User: The target is a bacterial chorismate mutase: MTLNLSKAALCTALLALAAQAAHAGDAKPVLRPLVESSAQRLGIGDEVALSKWDSGASVEDVAREEAVISSAVEQGQRANLAAADVTRFFRAQIEANKLVQYTALATWRRAGYAPPHAPVDLKGTIRPELDRLQTKMIAELAEAAPVLESKECAKEVARAVGRYSFEHQFDPANLPVIALDRAMAGFCRVY
The starting binder is a nanobody: QVQLVESGGGLVQPGGSLRLSCAASGRTTGIYRMNWVRQPPGKGLEWVSGIRWFDDRTTYADSVEGRFTIIRDNDKKMVYLQMTSLKTEDTAVYYCARTDLFDYFFDYEGQGTQVTVSS

Computed backbone of the complex, before any changes:
């Protein structure tokens, strides 16, 4: 099937946007800061990818990933968050960030170059930024914790991501929405 | 989409100062990075500076660090490049350009603004 920007492709895109807008109108406001912070965390992910393009380092860093989760659980205890809820949430955040990194690196390998950029200091600059954002996200997760008690938790999260994506005009079939959905997939106890 | 319009170029003597402006229209929220790039006469594009949309994190090419400052004003939807201690090597057409989370190419749509540094 050829992808045609004629009526078929336009109708599909318009129907998807309209459905997202309708659901986004009911999104719970308490989830919005967490969705915004998740999007910012993904936005830092392209700088991580640039650093790894320059250095040749692996996307996978199991020791770093486990350290991030351990730190998040420790911070979450002080905010009365269950360790399982924090672990699940930040594992999803990490996997979404790796999705962005893999996609960026693959795209640049196909092109033969990455975008022009200043040298990226992963350990000295970017990781401290991610740590500060994590602290903010722990607070936001604590504020959103009552949503975990809702039978509609997964629907509420999907609506919140949909609202954010509509406002920023992300195509719901494209990587930004896919990555944001992946990042938020660990919020609810049942997905 | 976002439309980007550069202005503020001109003729200036070495050691002088100039402030370039980039007016953005349309939606400029989200996870975009704004950049200045330049094209010296007869040469290719050269990245100058970048700023993340959601905070004040700035980056600079080695050739301009300490002399140029990128500034963002989200309320006015403006990005500026404050240039000081200008050198003849800074002569170029300057463009502002957007990169977003997953856009791997600089997207510039304006005519640019000419900066000429000469005696």
């Amino acid at each position: 099937m050829t992808l045609n920007l004629s009526k078929a492709a336009l109708c599909t895109a318009l129907l998807a946007l309209a459905a997202q807008a309708a659901h986004a109108g009911d999104a719970k406001p308490v989830l919005r800061p967490l969705v915004e912070s998740s999007a910012q965390r993904l936005g830092i992910g392209d700088e991580v990818a640039l650093s790894k393009w320059d250095s040749g380092a692996s996307v996978e860093d199991v020791a770093r990933e486990e350290a991030v989760i351990s730190s998040a659980v420790e911070q979450g205890q002080r905010a009365n968050l269950a360790a399982a809820d924090v672990t699940r949430f930040f594992r999803a955040q990490i996997e979404a960030n790796k999705l962005v990194q893999y996609t960026a690196l693959a795209t640049w390998r196909r092109a033969g170059y990455a975008p022009p950029h200043a040298p990226v200091d992963l350990k000295g600059t970017i990781r401290p930024e991610l740590d500060r954002l994590q602290t903010k996200m722990i607070a936001e997760l604590a504020e959103a914790a009552p949503v975990l008690e809702s039978k509609e938790c997964a629907k509420e999260v999907a609506r919140a991501v949909g609202r954010y994506s509509f406002e920023h005009q992300f195509d719901p079939a494209n990587l930004p929405v896919i990555a944001l959905d992946r990042a938020m997939a660990g919020f609810c106890r049942v997905y | 989409q976002v439309q980007l319009v550069e202005s503020g170029g001109g003729l200036v003597q070495p050691g002088g100062s100039l402030r370039l402006s980039c007016a953005a229209s349309g939606r400029t929220t989200g996870i975009y990075r704004m950049n200045w790039v330049r094209q010296p006469p007869g040469k290719g594009l050269e990245w100058v500076s970048g700023i993340r949309w959601f905070d004040d994190r700035t980056t600079y090419a080695d050739s301009v660090e300490g002399r140029f400052t990128i500034i963002r004003d989200n309320d006015k939807k403006m990005v500026y490049l404050q240039m000081t201690s200008l050198k003849t090597e800074d002569t170029a057409v300057y463009y502002c350009a957007r990169t977003d989370l997953f856009d791997y190419f600089f997207d510039y749509e304006g005519q640019g603004t000419q900066v000429t540094v000469s005696s």
Where do they meet?

Reply: At a largely helical site. The binder's R33, R52 and R57 form salt bridges with an acidic patch made of the target's D46, E47 and E129. Its L101 and F102 cover a mostly nonpolar surface that includes target L42, V100, L175 and P176, while its I31 lies against target A39 and F170. Numbering is sequential along each chain, with no antibody scheme. All structures here are modelled, and all binding effects are predicted from them rather than measured.

User: Explain what D55N and F106L do to binding.

Reply: They greatly enhance predicted binding, giving the new working design. The binder's D55 puts a negative charge near target E129, whereas neutral N55 hydrogen-bonds to it. L106 gives up the contact F106 makes with target P116. Relief of repulsion probably outweighs that loss, though neither change is tested alone.

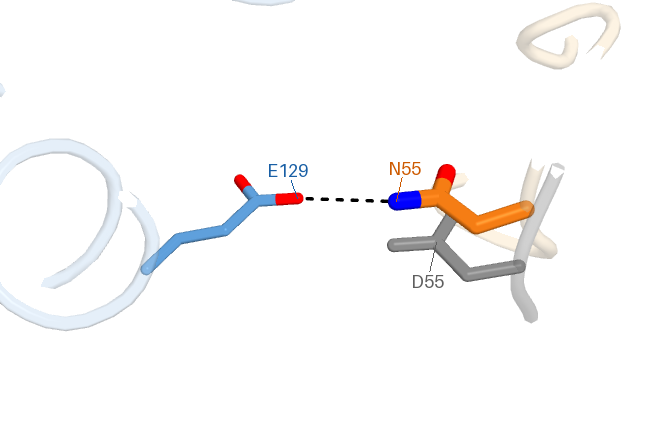
D55N beside target E129, with the old side chain gray, the new one orange and the target blue. The close-ups each come from a single predicted structure, whose polar contacts are dashed; the text goes by what most predictions agree on, which may be fewer bonds.

User: Is the binder improved by R27S, R33K and F102Y?

Reply: It appears not; predicted binding is far worse, and the changes are dropped. The variant cannot be placed reliably, so its contacts are unknown. It may miss R27 against target Q169, R33's salt bridges to target D46 and E47, or F102's fit against target V100 and L175, where a hydroxyl could be awkward.

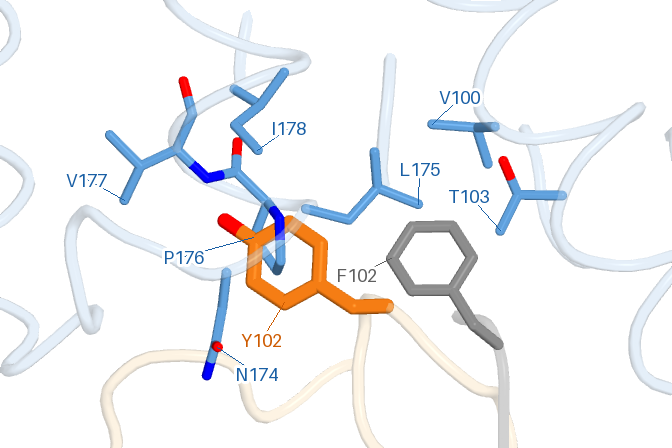
F102Y overlaid on the earlier pose, near target V100, L175 and P176.

User: Do G30N and I31V reduce the binder's hold?

Reply: Yes, the predicted hold falls sharply, with no dependable pose. In the working design, G30 only grazes target F170 and I31 has no consistent partner, so the contacts don't explain it. The loop may need glycine's flexibility.

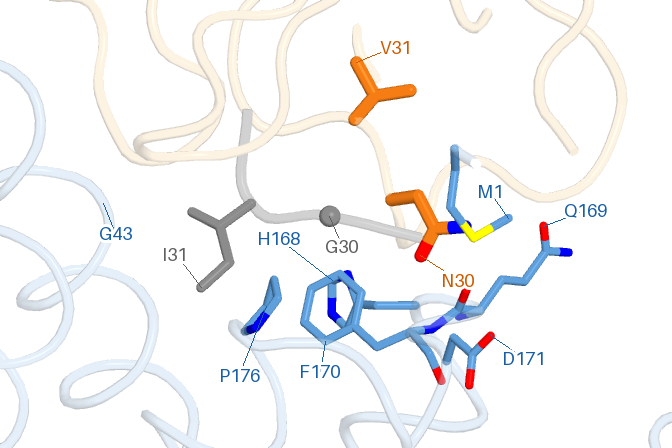
G30N and I31V overlaid on the earlier pose, near target H168 and F170.

User: With R27K, T58K and D103G, is the binder stronger or weaker than the working design?

Reply: Stronger, by prediction, and all three are kept. The changed sites explain little: K27 still meets target Q169, K58 has no regular partner, and G103 still brushes target P115. Glycine may let its loop settle differently, since binder F102 gains a backbone hydrogen bond to target W108 while leaving V100 and P176. Binder I31 and Y32 also pick up target A39 and F170, respectively.

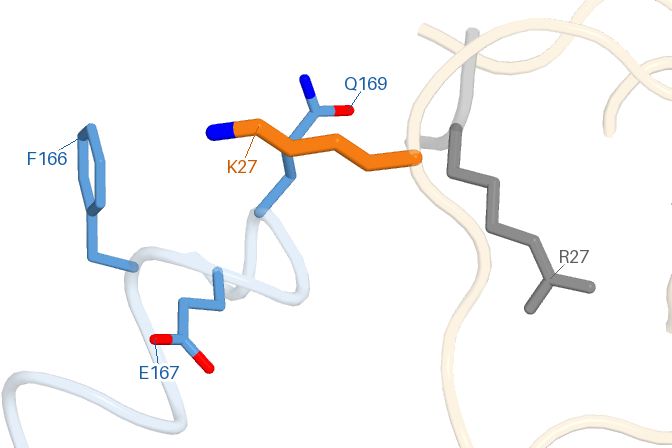
R27K near target E167 and Q169, with the old binder overlaid on the new pose.

User: What do T28A and R52F do to binding?

Reply: They severely impair predicted binding, leaving the pose uncertain. Binder T28 has no lasting contact, but R52 rests on target I44 and pairs with both E47 and E129. Phenylalanine cannot form those salt bridges, which makes it the likelier cause.

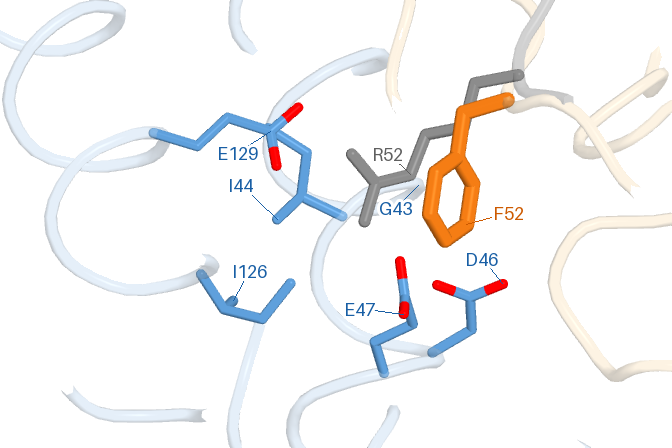
R52F overlaid on the earlier pose, near target I44, E47 and E129.

User: Do T29E and F54L improve the binder?

Reply: It appears not; computed binding worsens greatly, and no convincing complex emerges. Binder T29 only skims target H168, while F54 lies across target Q40, G43 and I44. Glycine leaves a helix surface open to a flat ring, and leucine may cover it less well.

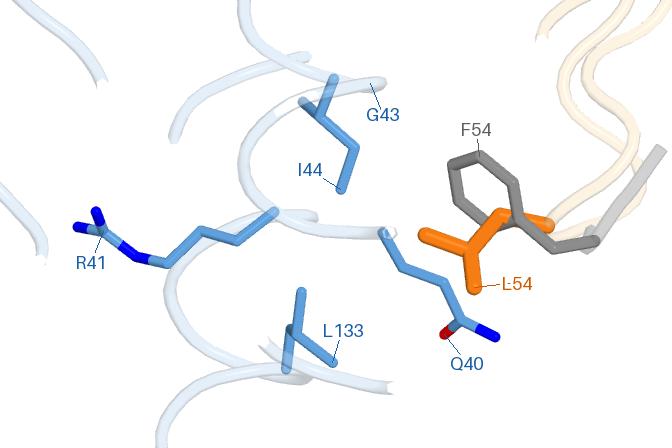
F54L overlaid on the earlier pose, near target Q40, G43 and I44.

User: Do T29D, R57Y and Y104F loosen the hold?

Reply: Yes, the predicted hold is much weaker. D29 leans more on target H168, Y57 adds target I126 and F104 adds target W108. However, R57's salt bridge to target E47 goes, even as binder R33 gains one there, and binder L101 leaves target V100. The extra packing may not make up for a less positive binder facing an acidic patch.

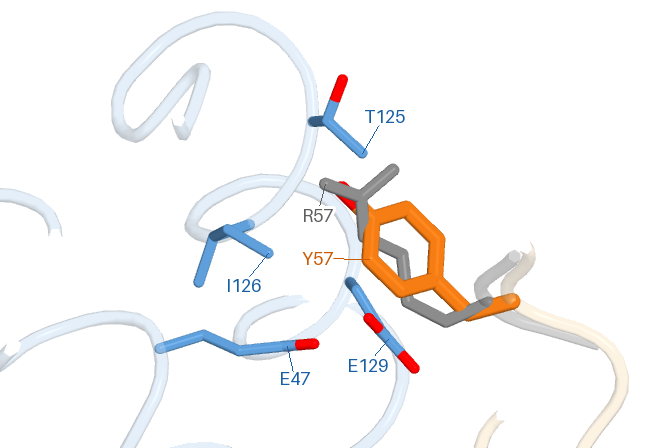
R57Y beside target E47, T125, I126 and E129.

User: Which describes the design with T28Y and L101H: stronger or weaker?

Reply: Far weaker in the prediction, and the pose moves. Y28 makes glancing contact with target H168, Q169 and F170, where T28 has no steady partner. H101 meets target V100 as leucine does, but its polar ring probably suits that greasy surface poorly.

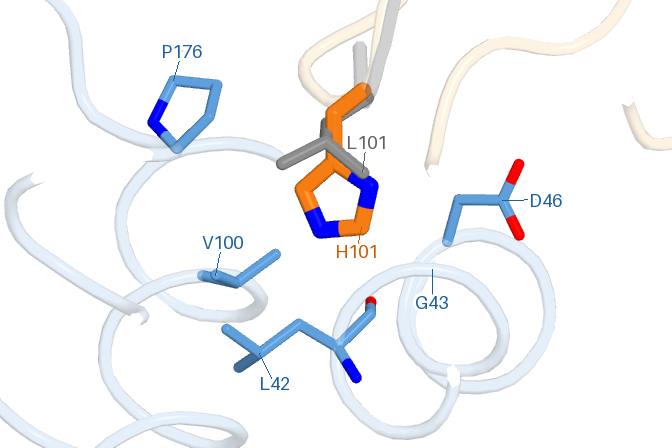
L101H beside target L42, V100 and P176.

User: Explain the effect of K27R, G103F and L106F.

Reply: They leave predicted binding about the same, so the working design stands. R27 keeps target Q169, F103 reaches target D46, and F106 recovers target P116. Added contact does not necessarily help, although opposing effects could be cancelling here.

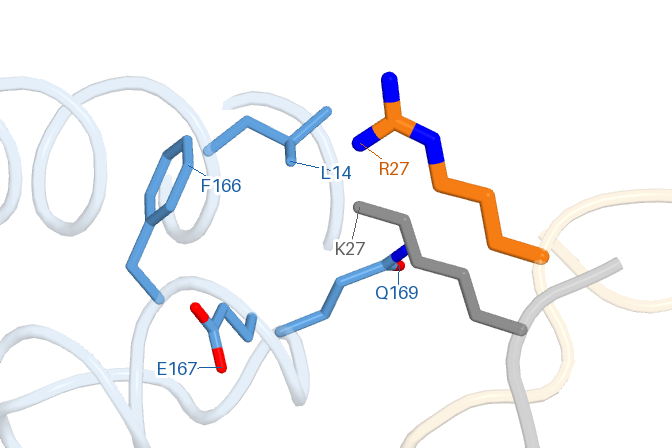
K27R beside target F166, E167 and Q169.

User: Is the binder improved by K27R, L101I and G103E?

Reply: It appears not; modelled binding is much worse. The binder shifts, I101 only grazes target V100, R27 eases off target Q169, and E103 finds no partner. Binder I31 and Y32 both lose target F170. Isoleucine's branching near the backbone, or the loss of glycine, may distort the loop.

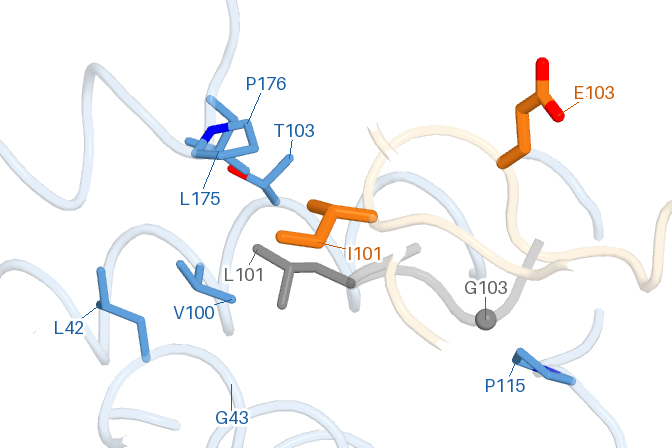
L101I and G103E, with target V100, P115 and P176.

User: Do F102V and Y104K reduce the hold?

Reply: No, the predicted hold becomes firmer, and both join the working design. V102 loses target L175 but keeps T103, A104 and the backbone hydrogen bond to W108. K104 gives up tyrosine's contact with target T107. The smaller valine may make room for neighbors, since binder L101 now reaches target L175 and binder Y32 reaches target P176. Binder R33 also gains a salt bridge to target E47.

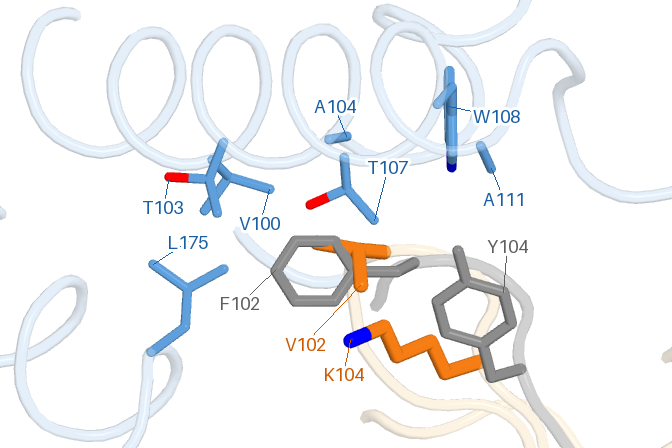
F102V and Y104K, with target T103, A104, T107 and W108.

User: Do T29F, I31H and F54L make a stronger binder or a weaker one?

Reply: A much weaker one is predicted, with no trustworthy placement. T29 and I31 both lie against target F170, where added bulk or polarity may fit badly. F54L again removes the ring covering target Q40, G43 and I44, though its share is not isolated.

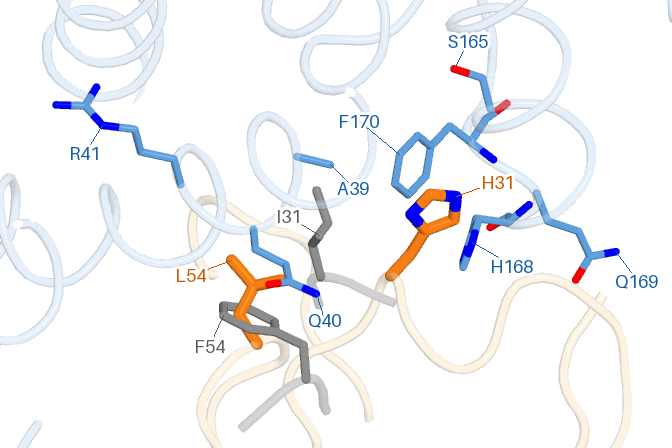
I31H and F54L overlaid on the earlier pose, near target A39, Q40 and F170.

User: What happens to binding with N55K and R57H?

Reply: It is predicted to suffer badly. K55 trades the hydrogen bond to target E129 for a positive charge near target R132. H57 hydrogen-bonds to target E47 in place of a salt bridge, and binder R52 loses its bridge to target E129. Even beside an acidic patch, positive charge seems to need precise placement.

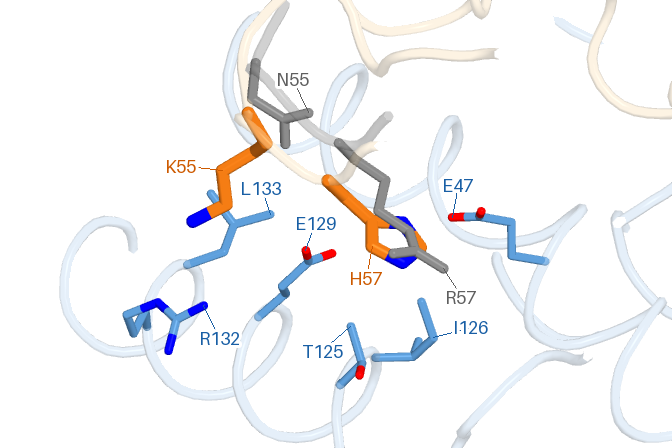
N55K and R57H beside target E47, E129 and R132.

User: Are I31T, R33G and R57E an improvement?

Reply: It appears not; predicted binding drops steeply, and the pose is unresolved. Two arginines that pair with the target's acidic patch disappear, and E57 would probably repel target E47. Threonine also offers target A39 and F170 less nonpolar surface than I31 does.

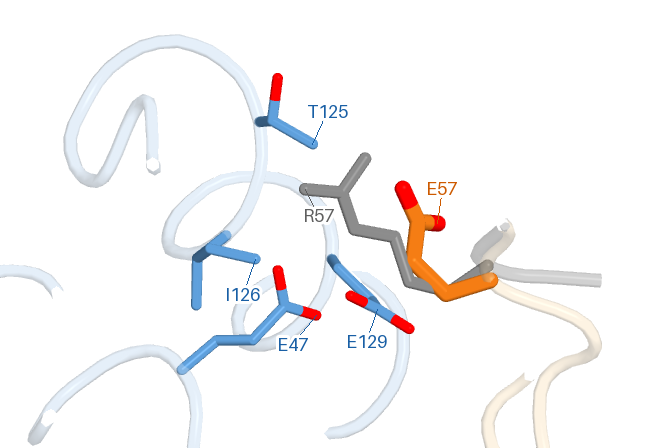
R57E overlaid on the earlier pose, near target E47, T125 and E129.

User: Do T59V and K104L weaken the hold?

Reply: Yes, the predicted hold is reduced. V59 sits more loosely against target A118 than T59 does, and L104 only brushes target T107. Binder R52 gains a salt bridge to target D46, but two polar side chains become nonpolar with little packing in return, which may be the cost.

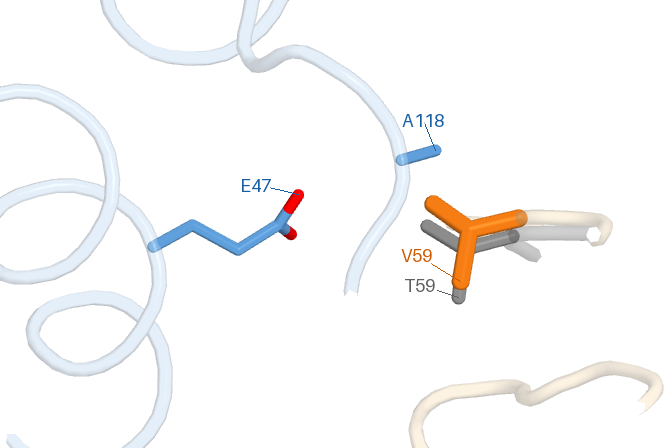
T59V beside target E47 and A118.

User: Is the design with K27R, D100E and V102F stronger or weaker?

Reply: Far weaker, as computed. F102 lies against target L42, V100, L175 and P176 without the backbone bond to W108, and binder L101 loses target V100 and L175, suggesting competition for one surface. An earlier working design accommodates F102, however, so D100E may contribute, although neither acid steadily contacts the target. R27 only skims target Q169.

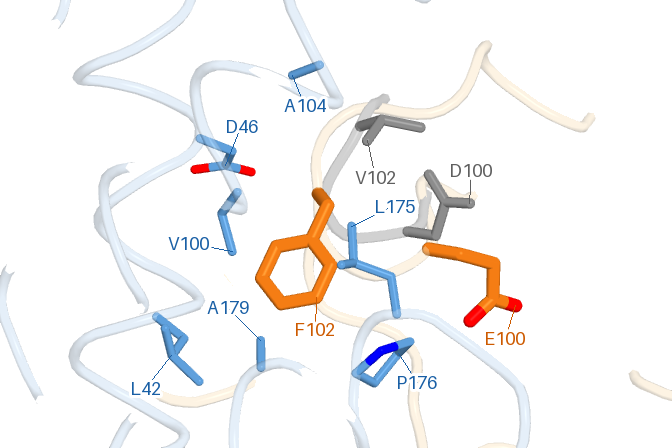
V102F and D100E, with target D46, V100, L175 and P176.

User: Explain what I31V and L101F do to binding.

Reply: They strongly impair predicted binding. The shorter V31 loses target A39 and F170. F101 keeps leucine's partners and adds target L42 and G43, but binder Y32 loses target P176. The ring may crowd its neighbors while valine falls short.

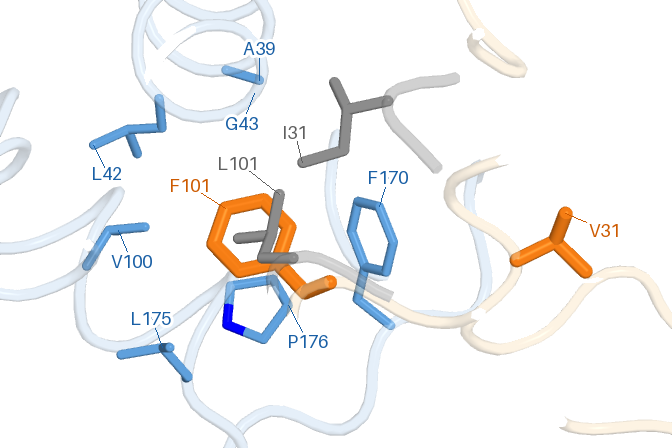
L101F and I31V, with target A39, V100, F170 and P176.

User: Is the binder improved by K27Q and R52W?

Reply: It appears not; predicted binding is far worse, with no credible pose. K27 rests against target Q169, but the larger loss is probably R52's salt bridges to target E47 and E129. Like phenylalanine, tryptophan brings bulk without charge.

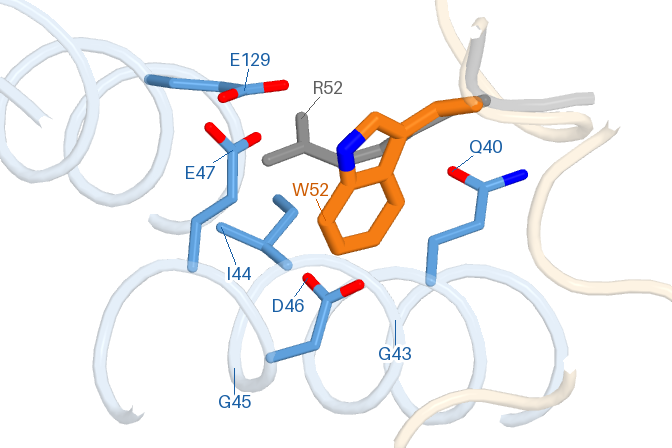
R52W overlaid on the earlier pose, near target I44, E47 and E129.

User: Which design is best overall?

Reply: The one carrying R27K, D55N, T58K, F102V, D103G, Y104K and F106L. It is predicted to bind far better than the starting nanobody, and its interface is modelled with confidence.
Its sequence is: QVQLVESGGGLVQPGGSLRLSCAASGKTTGIYRMNWVRQPPGKGLEWVSGIRWFNDRKTYADSVEGRFTIIRDNDKKMVYLQMTSLKTEDTAVYYCARTDLVGKFLDYEGQGTQVTVSS

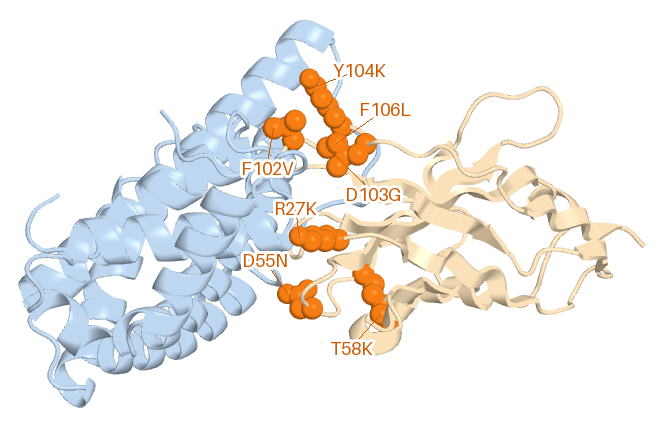
The final complex, with the target pale blue, the binder pale orange and the side chains that differ from the start as orange spheres.

User: What does this target want from a binder?

Reply: The predictions favor arginines at binder positions 33, 52 and 57, facing the target's D46, E47 and E129. At binder position 55 they favor a neutral hydrogen-bonding side chain, since an acid sits near target E129 and a lysine near target R132.

Around that charged center, they favor well-fitted nonpolar groups: I31 against target A39 and F170, the F54 ring over target Q40, G43 and I44, and L101 against target V100, L175 and P176. A compact V102 next to G103, with a backbone hydrogen bond to target W108, completes that loop.

Because the changes come in groups, each preference is an inference. Taken together, the predictions argue against replacing those arginines, charging position 55, shortening I31 or making it polar, removing the ring at 54, or exchanging L101 for a polar, bulkier or differently branched side chain.